An isoleucine on an exposed β-strand offers a binder both a backbone to pair with and a nonpolar side chain to cover. It belongs to the target, an organic solvent tolerance-like N-terminal domain-containing protein from Desulfovibrionales.

Target sequence, which may be a single domain of the protein: MLGNQPALSKQAPVRITSDKMVYNQAENSVVFQGNVHGTHTDMAIWAERITAYFSDKKKSKDAKQQDKGPGDFGDTIERIVAEGNVRLVANKNEGACAKLTYMVAEGVIRMDGNPILREGQNTVRGESIKFYIRENRSEVLSGTQRRVEAIFYTPKGDKE

Starting minibinder, 64 residues: MSKKITFEVTVGGKKVRITVDEDDDDVLEALLREMKKNPNKELALAAVVFYRLLNDGFLRRRRQ

Predicted complex (target, then binder):
């Protein structure tokens, strides 16, 4: 991939809106609550709530607790969870589910709660859908007994 | 000439706008630096969160 070295201008801003934002120091998390919407060009996500969990910085040895605040969290996100009528659009893919979990270190997005993933005229449903970002593929899980897998390959194998 | 990415955040009627140069070392690092300078650091944090969410899965595939 990348091979997308050409520095292309981004034309539209990344736009984020929500009704409320709450910092939760005990969980190392930030919650965006109410009509949460993020967009950039042909990509969008909607949810009733999005929570970002930050890693437990083991710490910086010279940092003090007084430095803990929203600005201290930004570079070490462990997990982002979207909940409540979650909808995604990216390129020609659309997704919907009750809950989406992005496990940042693993590069996996998991959709739960009646997940639907659509590409063009193709529609996939299951009990959960996992999207492996680095491999550009998805996997549909039907529970513990019968597994149903539908694997999408994007038109661009990673490559660039 | 520099290429720029702008983030617009609105939470409960409060707004923040952050612009970073795309041709810096790392857009995320530039965004964190601008966030720490912003008087509304908590709103600016939203830009970082959504950049990770969109960039890791969606923005990267959209780049040309």
């Amino acid at each position: 991939m990348l091979g997308n070295q050409p520095a292309l201008s981004k034309q539209a801003p990344v736009r984020i809106t929500s009704d409320k934002m709450v910092y939760n120091q005990a969980e190392n998390s930030v919650v965006f609550q109410g009509n949460v919407h993020g967009t950039h060009t042909d990509m969008a996500i909607w949810a009733e709530r999005i929570t970002a969990y930050f890693s437990d910085k083991k710490k910086s040895k010279d940092a003090k607790q007084q430095d803990k605040g929203p600005g201290d969290f930004g570079d070490t996100i462990e997990r982002i969870v979207a909940e409540g009528n979650v909808r995604l659009v990216a390129n020609k893919n659309e997704g919907a589910c009750a809950k989406l979990t992005y496990m940042v270190a693993e590069g996996v997005i998991r959709m739960d709660g009646n997940p639907i993933l659509r590409e063009g005229q193709n529609t996939v449903r299951g009990e959960s859908i996992k999207f492996y970002i680095r491999e550009n593929r998805s996997e549909v899980l039907s529970g513990t007994q019968r597994r149903v897998e539908a694997i999408f390959y994007t038109p661009k194998g990673d490559k660039e | 000439m520099s290429k720029k990415i702008t983030f617009e955040v609105t939470v409960g009627g409060k707004k923040v706008r952050i612009t970073v140069d795309e041709d810096d070392d790392d857009v995320l690092e530039a965004l964190l630096r601008e966030m720490k300078k912003n008087p509304n650091k908590e709103l600016a944090l939203a830009a970082v969160v959504f950049y990770r969410l969109l960039n890791d899965g969606f923005l990267r595939r959209r780049r040309q």

All structures and outcomes described here are computational predictions, and none has been checked by experiment.

That isoleucine is target I16. Strand 1 of the binder runs alongside it, with T6, E8 and T10 forming backbone hydrogen bonds to target V14, I16 and S18. Binder helix 2 lays A46, V49, F50 and L53 on a hydrophobic sheet surface that includes target F32, I45, I50 and I80, while helix 3 reaches target D42, M43 and L88. All mutations are in the binder, and each round is built on and compared with the template, the best design so far.

Round 1 introduces L54M+R62L, and the variant is expected to be a stronger binder. In helix 2, L54 touches only target M43, whereas the longer, flexible methionine also reaches target G38, T39, H40 and I45. In helix 3, position 62 trades a salt bridge with target D42 for packing on target A90, N93 and E94 and a backbone hydrogen bond to N93. The pose shifts, bringing binder F58 against target I109, L117 and F131. Broader packing plausibly explains the gain, though neither mutation is isolated. Both enter the template.

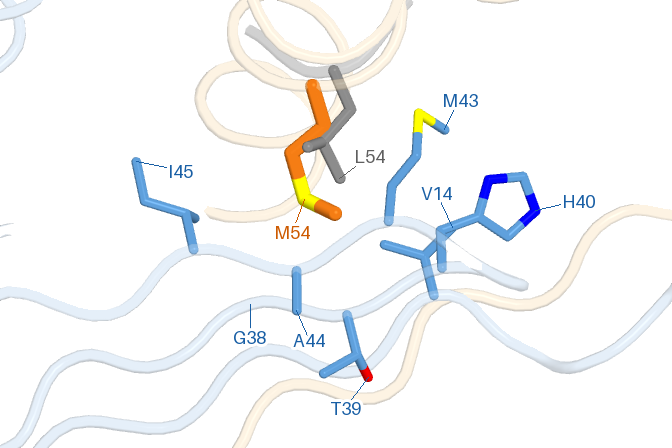
L54M beside target G38, T39, H40, M43 and I45, with the old side chain gray, the new one orange and target residues blue. The close-ups each come from a single predicted structure, whose polar contacts are dashed; a bond that most other predictions lack is treated as absent in the text.

In round 2, A47V+V49L is expected to give a much weaker binder. In the template's helix 2, A47 grazes target I16 and V49 sits against target F32, A52 and I80. The variant cannot be placed reliably, so its contacts are unknown. Both side chains grow, and the helix may lie too close to the sheet to accommodate them.

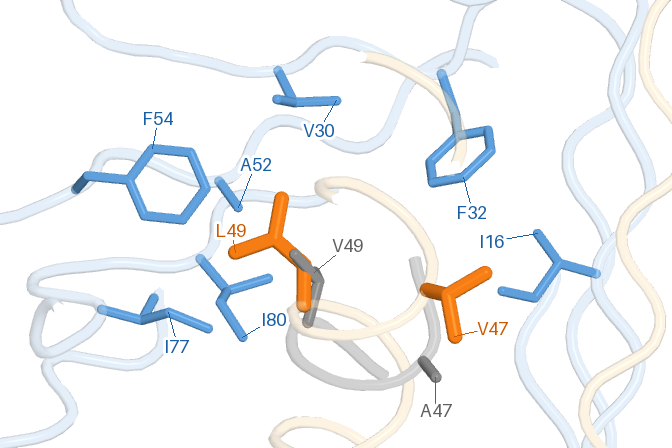
V49L and A47V with target I16, F32, A52 and I80.

Round 3 combines F7Y+E29Q+L53F+R63N, and a much weaker binder is expected. Binder Y7 stays on target V14, and Q29 only brushes target D75. F53 adds target I50 and L100 to the leucine's contacts, while N63 replaces the salt bridge to target D42 with a hydrogen bond and leaves target A90. Crowding by the ring or loss of the charge pair could be responsible.

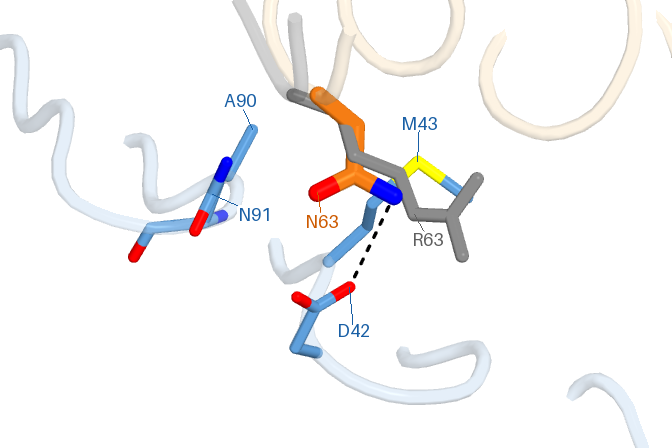
R63N with target D42, M43, A90 and N91.

The round 4 variant, E8D+R52E+R61F+R63N, is expected to bind about as well as the template, which is retained. The shorter D8 keeps the strand pairing but loses a salt bridge to target R15. E52 and F61 remain on target I77 and F131, respectively, and N63 gives up the salt bridge to target D42. A new one between binder K36 and target D75 may compensate. R63N can evidently be tolerated, so it is unlikely to explain round 3 alone.

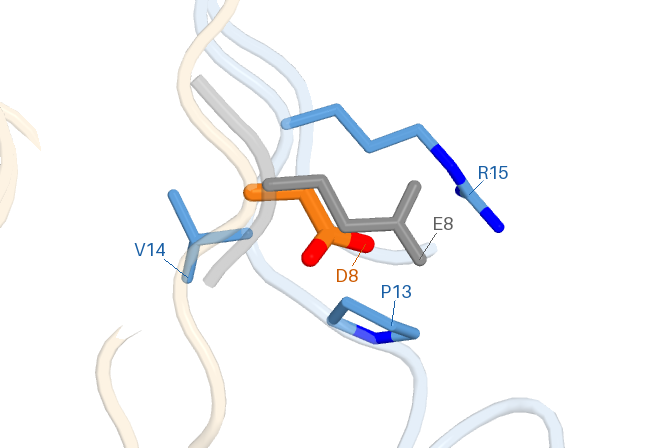
E8D with target P13, V14 and R15.

Round 5 places E42M+L43N in helix 2, and the result is expected to be a much weaker binder. M42 extends from target Y23 to target M21 and V30, but N43 loses the leucine's light contact with target M21, and binder V9 comes off target I16. The extra nonpolar contact apparently cannot offset a polar residue at 43 or looser strand packing.

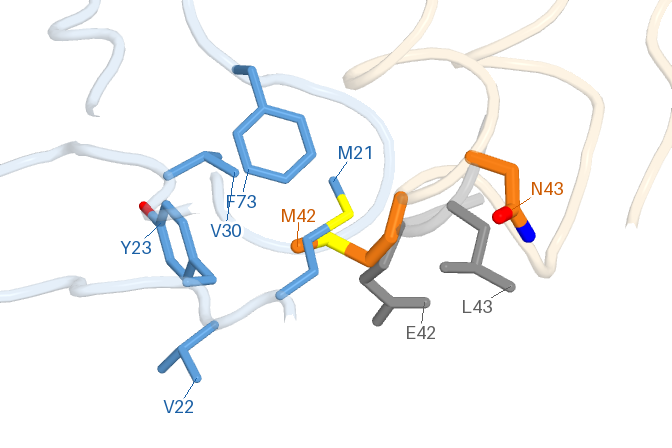
E42M and L43N with target M21, Y23 and V30.

With F50V+D56P, round 6 is expected to yield a much weaker binder. In the template, F50 spans target I16, F32, V36, G38 and I50, and the D56 backbone hydrogen-bonds to target Y102. No dependable pose emerges for the variant. Valine probably leaves a cavity where the ring was, and proline may distort the end of helix 2.

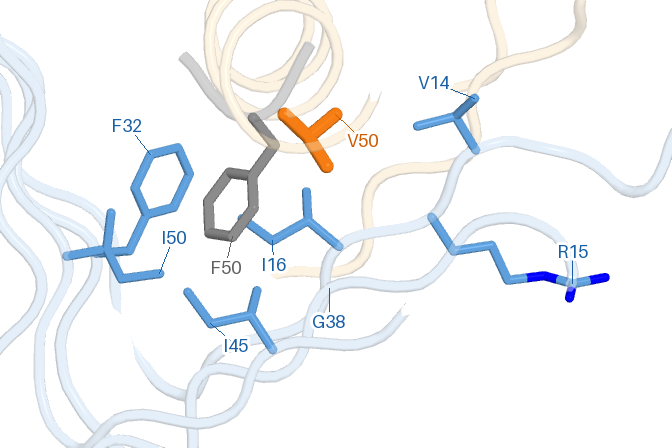
F50V with target I16, F32, G38 and I50.

Round 7 tests V9A+L32S+R60H+R63A, which is expected to be a much weaker binder. Template L32 and R60 make little or no contact, but V9 covers target I16, and R63 pairs with target D42 while lying on target M43 and A90. Trimming V9 and R63 to alanine is a plausible cause, although the variant's binding mode is too uncertain to confirm it.

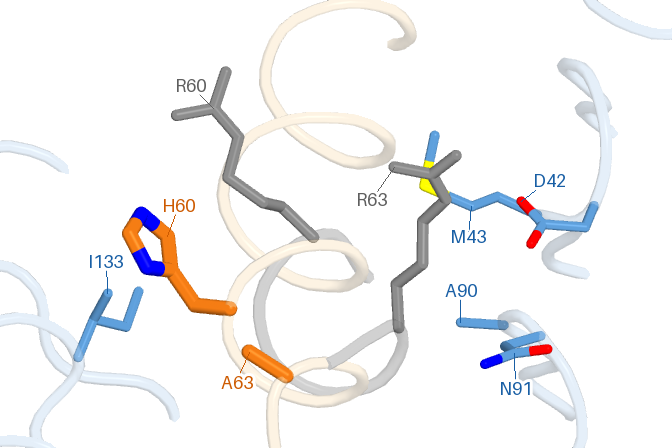
R63A and R60H, laid onto the template's pose, with target D42, M43, A90 and N91.

Round 8 brings E8D+M35A+R52E+F58L, and this design is expected to be a stronger binder. F58 contacts target L88, I109, M111, L117 and F131, of which the smaller leucine keeps only I109. D8 and E52 behave as in round 4, again accompanied by the salt bridge from binder K36 to target D75, and position 35 stays off the interface. Binder K41 gains a hydrogen bond to the backbone of target P70, and binder A46 meets target I16. The binder may seat better overall, but the contacts at the mutated sites do not explain the gain. All four mutations are carried forward.

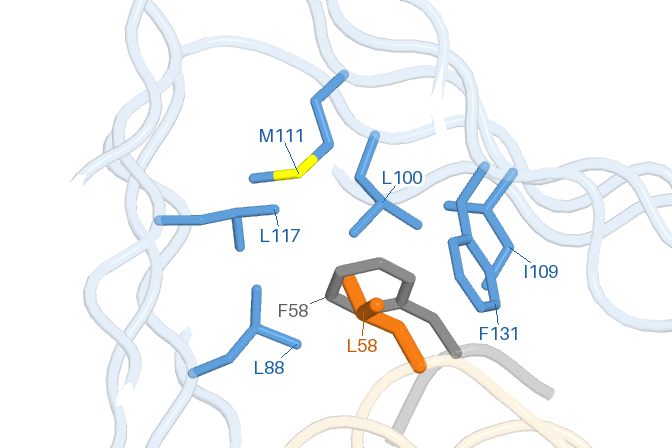
F58L with target L88, I109, M111, L117 and F131.

For V11I+L32F+E42D+L53Y in round 9, the expectation is a much weaker binder. The enlarged side chains all reach further: I11 to target F32, binder F32 to target F54 and T76, and Y53 to target L100 and Y102. Binder D42 moves from target Y23 to M21, and the hydrogen bond to target P70 disappears. As in round 3, an aromatic residue at 53 accompanies a large setback, suggesting that the added contacts reflect crowding.

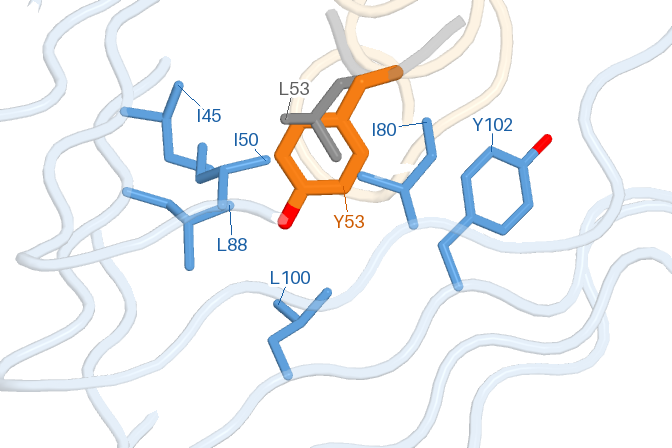
L53Y with target I45, I80, L100 and Y102.

Round 10 applies T10V+L45M+D56L+L58S and is expected to produce a weaker binder. V10 preserves the backbone pairing, but M45 loses target F73 and L56 loses the hydrogen bond to target Y102. S58 leaves target I109 and only skims target I133. Serine is probably too small and polar for that hydrophobic patch, though the other losses may contribute.

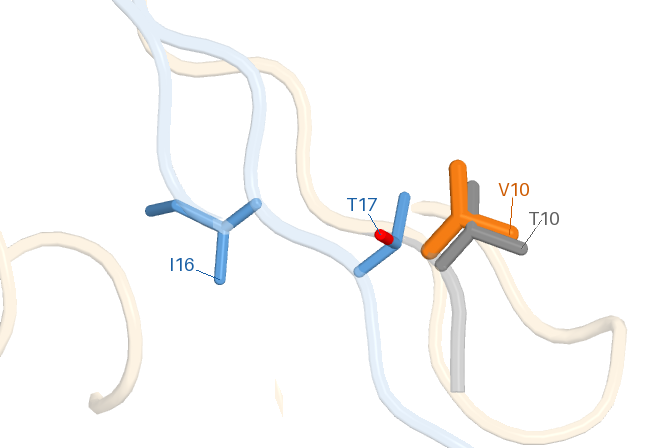
T10V with target I16 and T17.

In round 11, V9K+L32W+K41M+G57I is expected to be a much weaker binder. No reliable pose is obtained, so only the template's contacts offer clues. Lysine puts a charge where V9 meets target I16, and tryptophan adds bulk beside target D75. Methionine cannot reproduce the K41 hydrogen bond to target P70, and isoleucine may strain the loop at binder G57, close to target Y102 and I109.

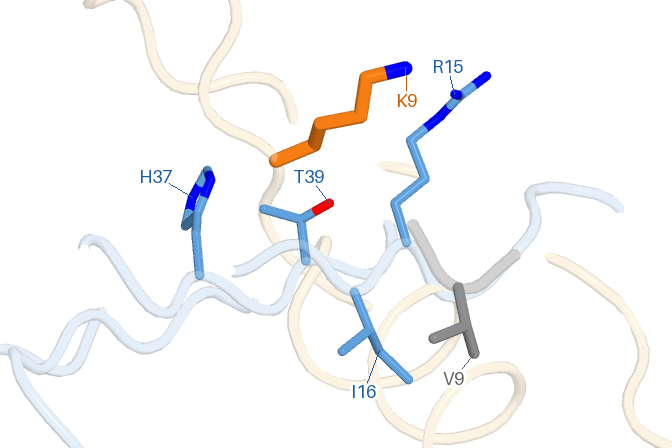
V9K, laid onto the template's pose, with target R15, I16, H37 and T39.

Round 12 makes V9A+L43M+M54F+L62R, and a much weaker binder is expected. A9 still touches target I16, binder M43 loosens from target M21, and binder F54 adds target V14 to the methionine's contacts. R62 loses the leucine's hold on target N93, E94 and L117 without recovering the original salt bridge. Binder L53 also leaves target I45, so both helices 2 and 3 may be less well seated.

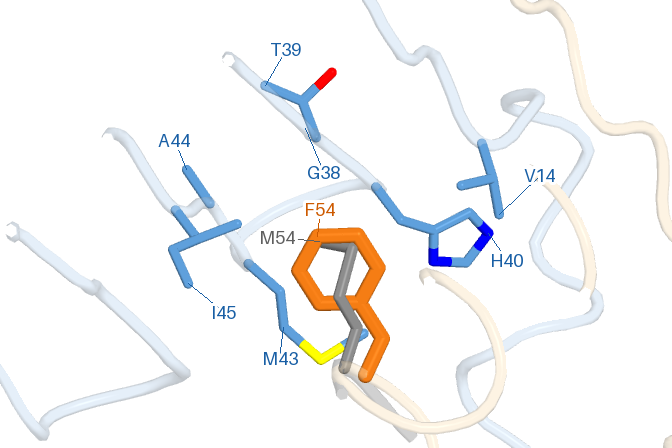
M54F with target V14, G38, T39, H40 and M43.

The round 13 design carries T6Y+V9M+L53Y+L59M and is expected to be a much weaker binder. In the template, T6 rests on target P13, V9 on target I16, L53 on target I45 and I80, and L59 on target A44, I45 and L88. Each replacement is longer or bulkier, so overpacking is plausible, but there is no trustworthy model of the complex to show it.

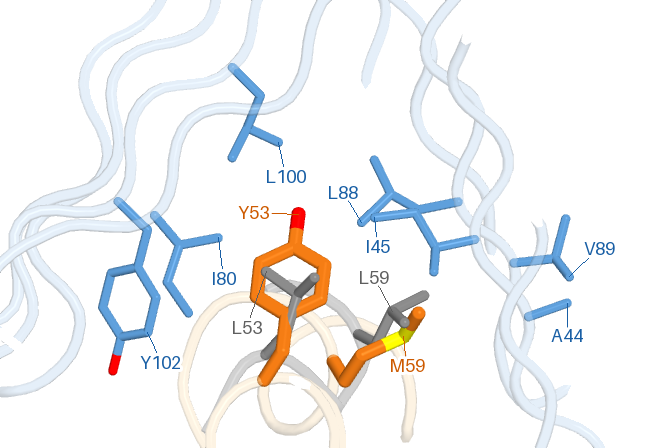
L59M and L53Y with target A44, I45, I80 and L88.

Round 14 tries E42V+A46Y+E52G+L58I, with the expectation of a much weaker binder. The variant's position on the target is unresolved. Template A46 faces target I16 and F32, probably leaving no room for tyrosine. Glycine at 52 removes a side chain from target I77 and may destabilize helix 2, while the other mutations alter residues that touch target Y23 and I109.

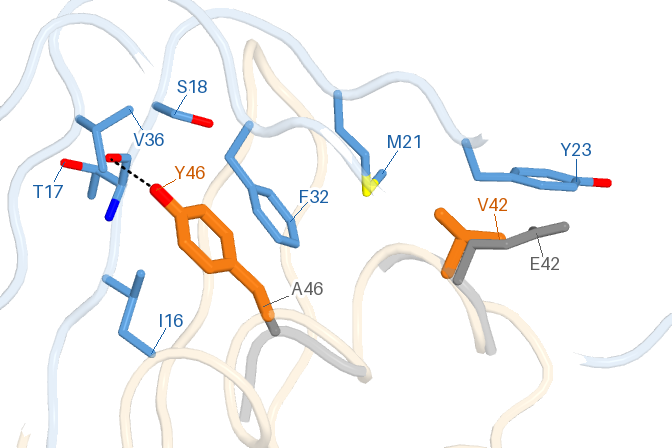
A46Y and E42V with target I16, M21, Y23 and F32.

Round 15 introduces K3P+K4L+G12D+D56R, and the result is expected to be a stronger binder. Removing the lysines near target K10 may relieve charge repulsion, particularly from K3. The backbone hydrogen bond at position 12 moves from target S18 to D19. R56 loses the backbone bond to target Y102, but binder E52 now hydrogen-bonds to that tyrosine and touches target I80, and binder I5 meets target V14. The contributions cannot be separated, and all four mutations join the template.

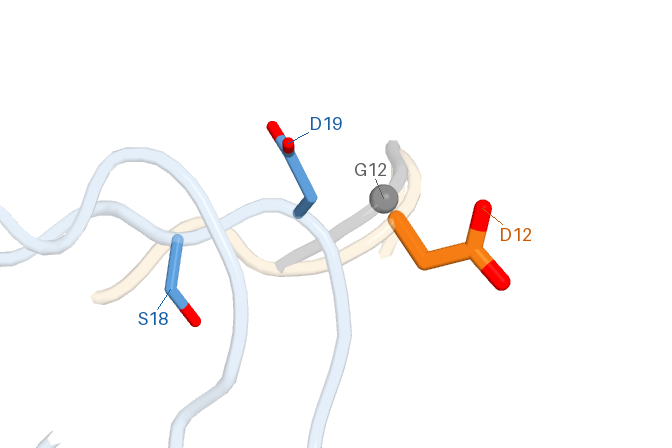
G12D with target S18 and D19.

In round 16, E42K+R60P is expected to make a weaker binder. Position 42 shifts from the fringe of target M21 and Y23 onto target P70. Position 60, previously free of steady contact, reaches target N93 and F131. However, the contact of binder I5 with target V14 and the hydrogen bond from binder E52 to target Y102 are lost. Proline may bend helix 3 at a cost to the wider interface.

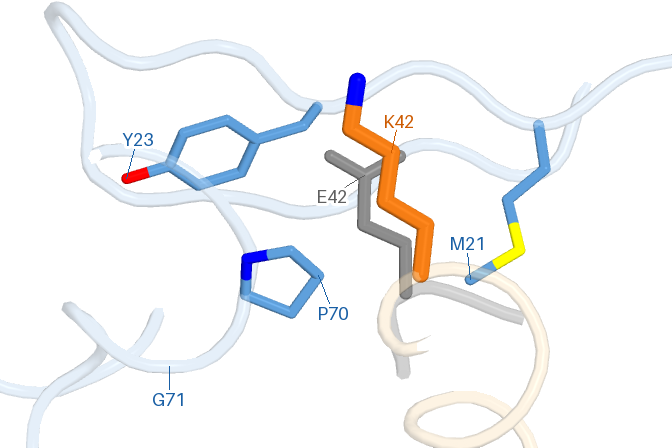
E42K with target M21, Y23, P70 and G71.

Round 17 combines S2N+E42I+L43V+N55S, and the variant is expected to be a weaker binder. Position 2 stays clear of the target, I42 settles against target M21 and Y23, and V43 retains target M21. Position 55 exchanges faint contact with target H40 and M43 for target L8, and binder I5 again leaves target V14. These contacts explain little, though adjacent β-branched residues may weaken helix 2.

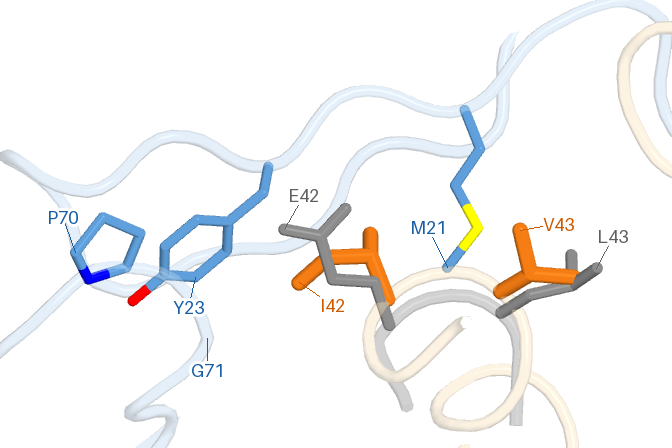
E42I and L43V with target M21, Y23, P70 and G71.

The best design overall is that of round 15, which carries K3P+K4L+E8D+G12D+M35A+R52E+L54M+D56R+F58L+R62L. It is expected to be a much stronger binder than the starting design, and its interface is modelled with confidence.

Final sequence: MSPLITFDVTVDGKKVRITVDEDDDDVLEALLREAKKNPNKELALAAVVFYELMNRGLLRRLRQ

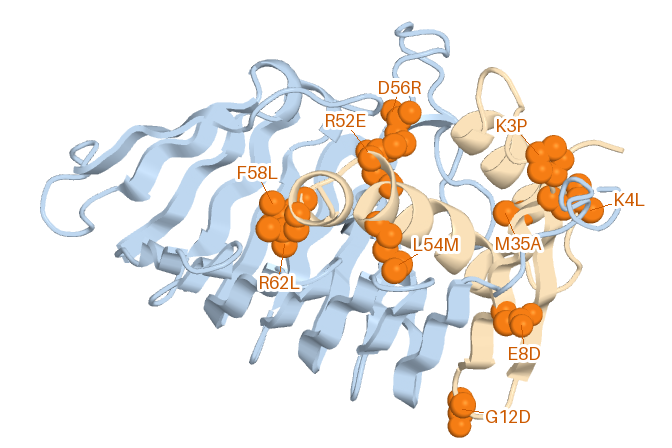
The whole final complex, with the target pale blue, the binder pale orange and side chains that differ from the start as orange spheres.

The predictions favor a binder that extends the target's sheet and covers its hydrophobic face with closely fitted side chains. Binder positions 6, 8, 10 and 12 pair through their backbones with the target strand from V14 to D19, and valine at 9 covers target I16. In helix 2, the favored pattern is leucine at 43 and 45, alanine at 46, valine at 49, phenylalanine at 50, leucine at 53 and a flexible methionine at 54. Helix 3 contributes leucines at 58, 59 and 62, against target L88, I109 and L117. Polar contacts line the rim, where binder K36, E52, R61 and R63 meet target D75, Y102, E119 and D42, respectively.

The predictions disfavor added bulk at binder positions 46, 47 and 49, aromatic residues at 53, replacement of V9, a small residue at 50, serine at 58, proline at 56 or 60, and positive charge near target K10. Because every round changes several residues, these preferences are inferred from combinations. Throughout, a side chain that touches more of the target is no assurance of stronger predicted binding, and fit appears to matter more than size.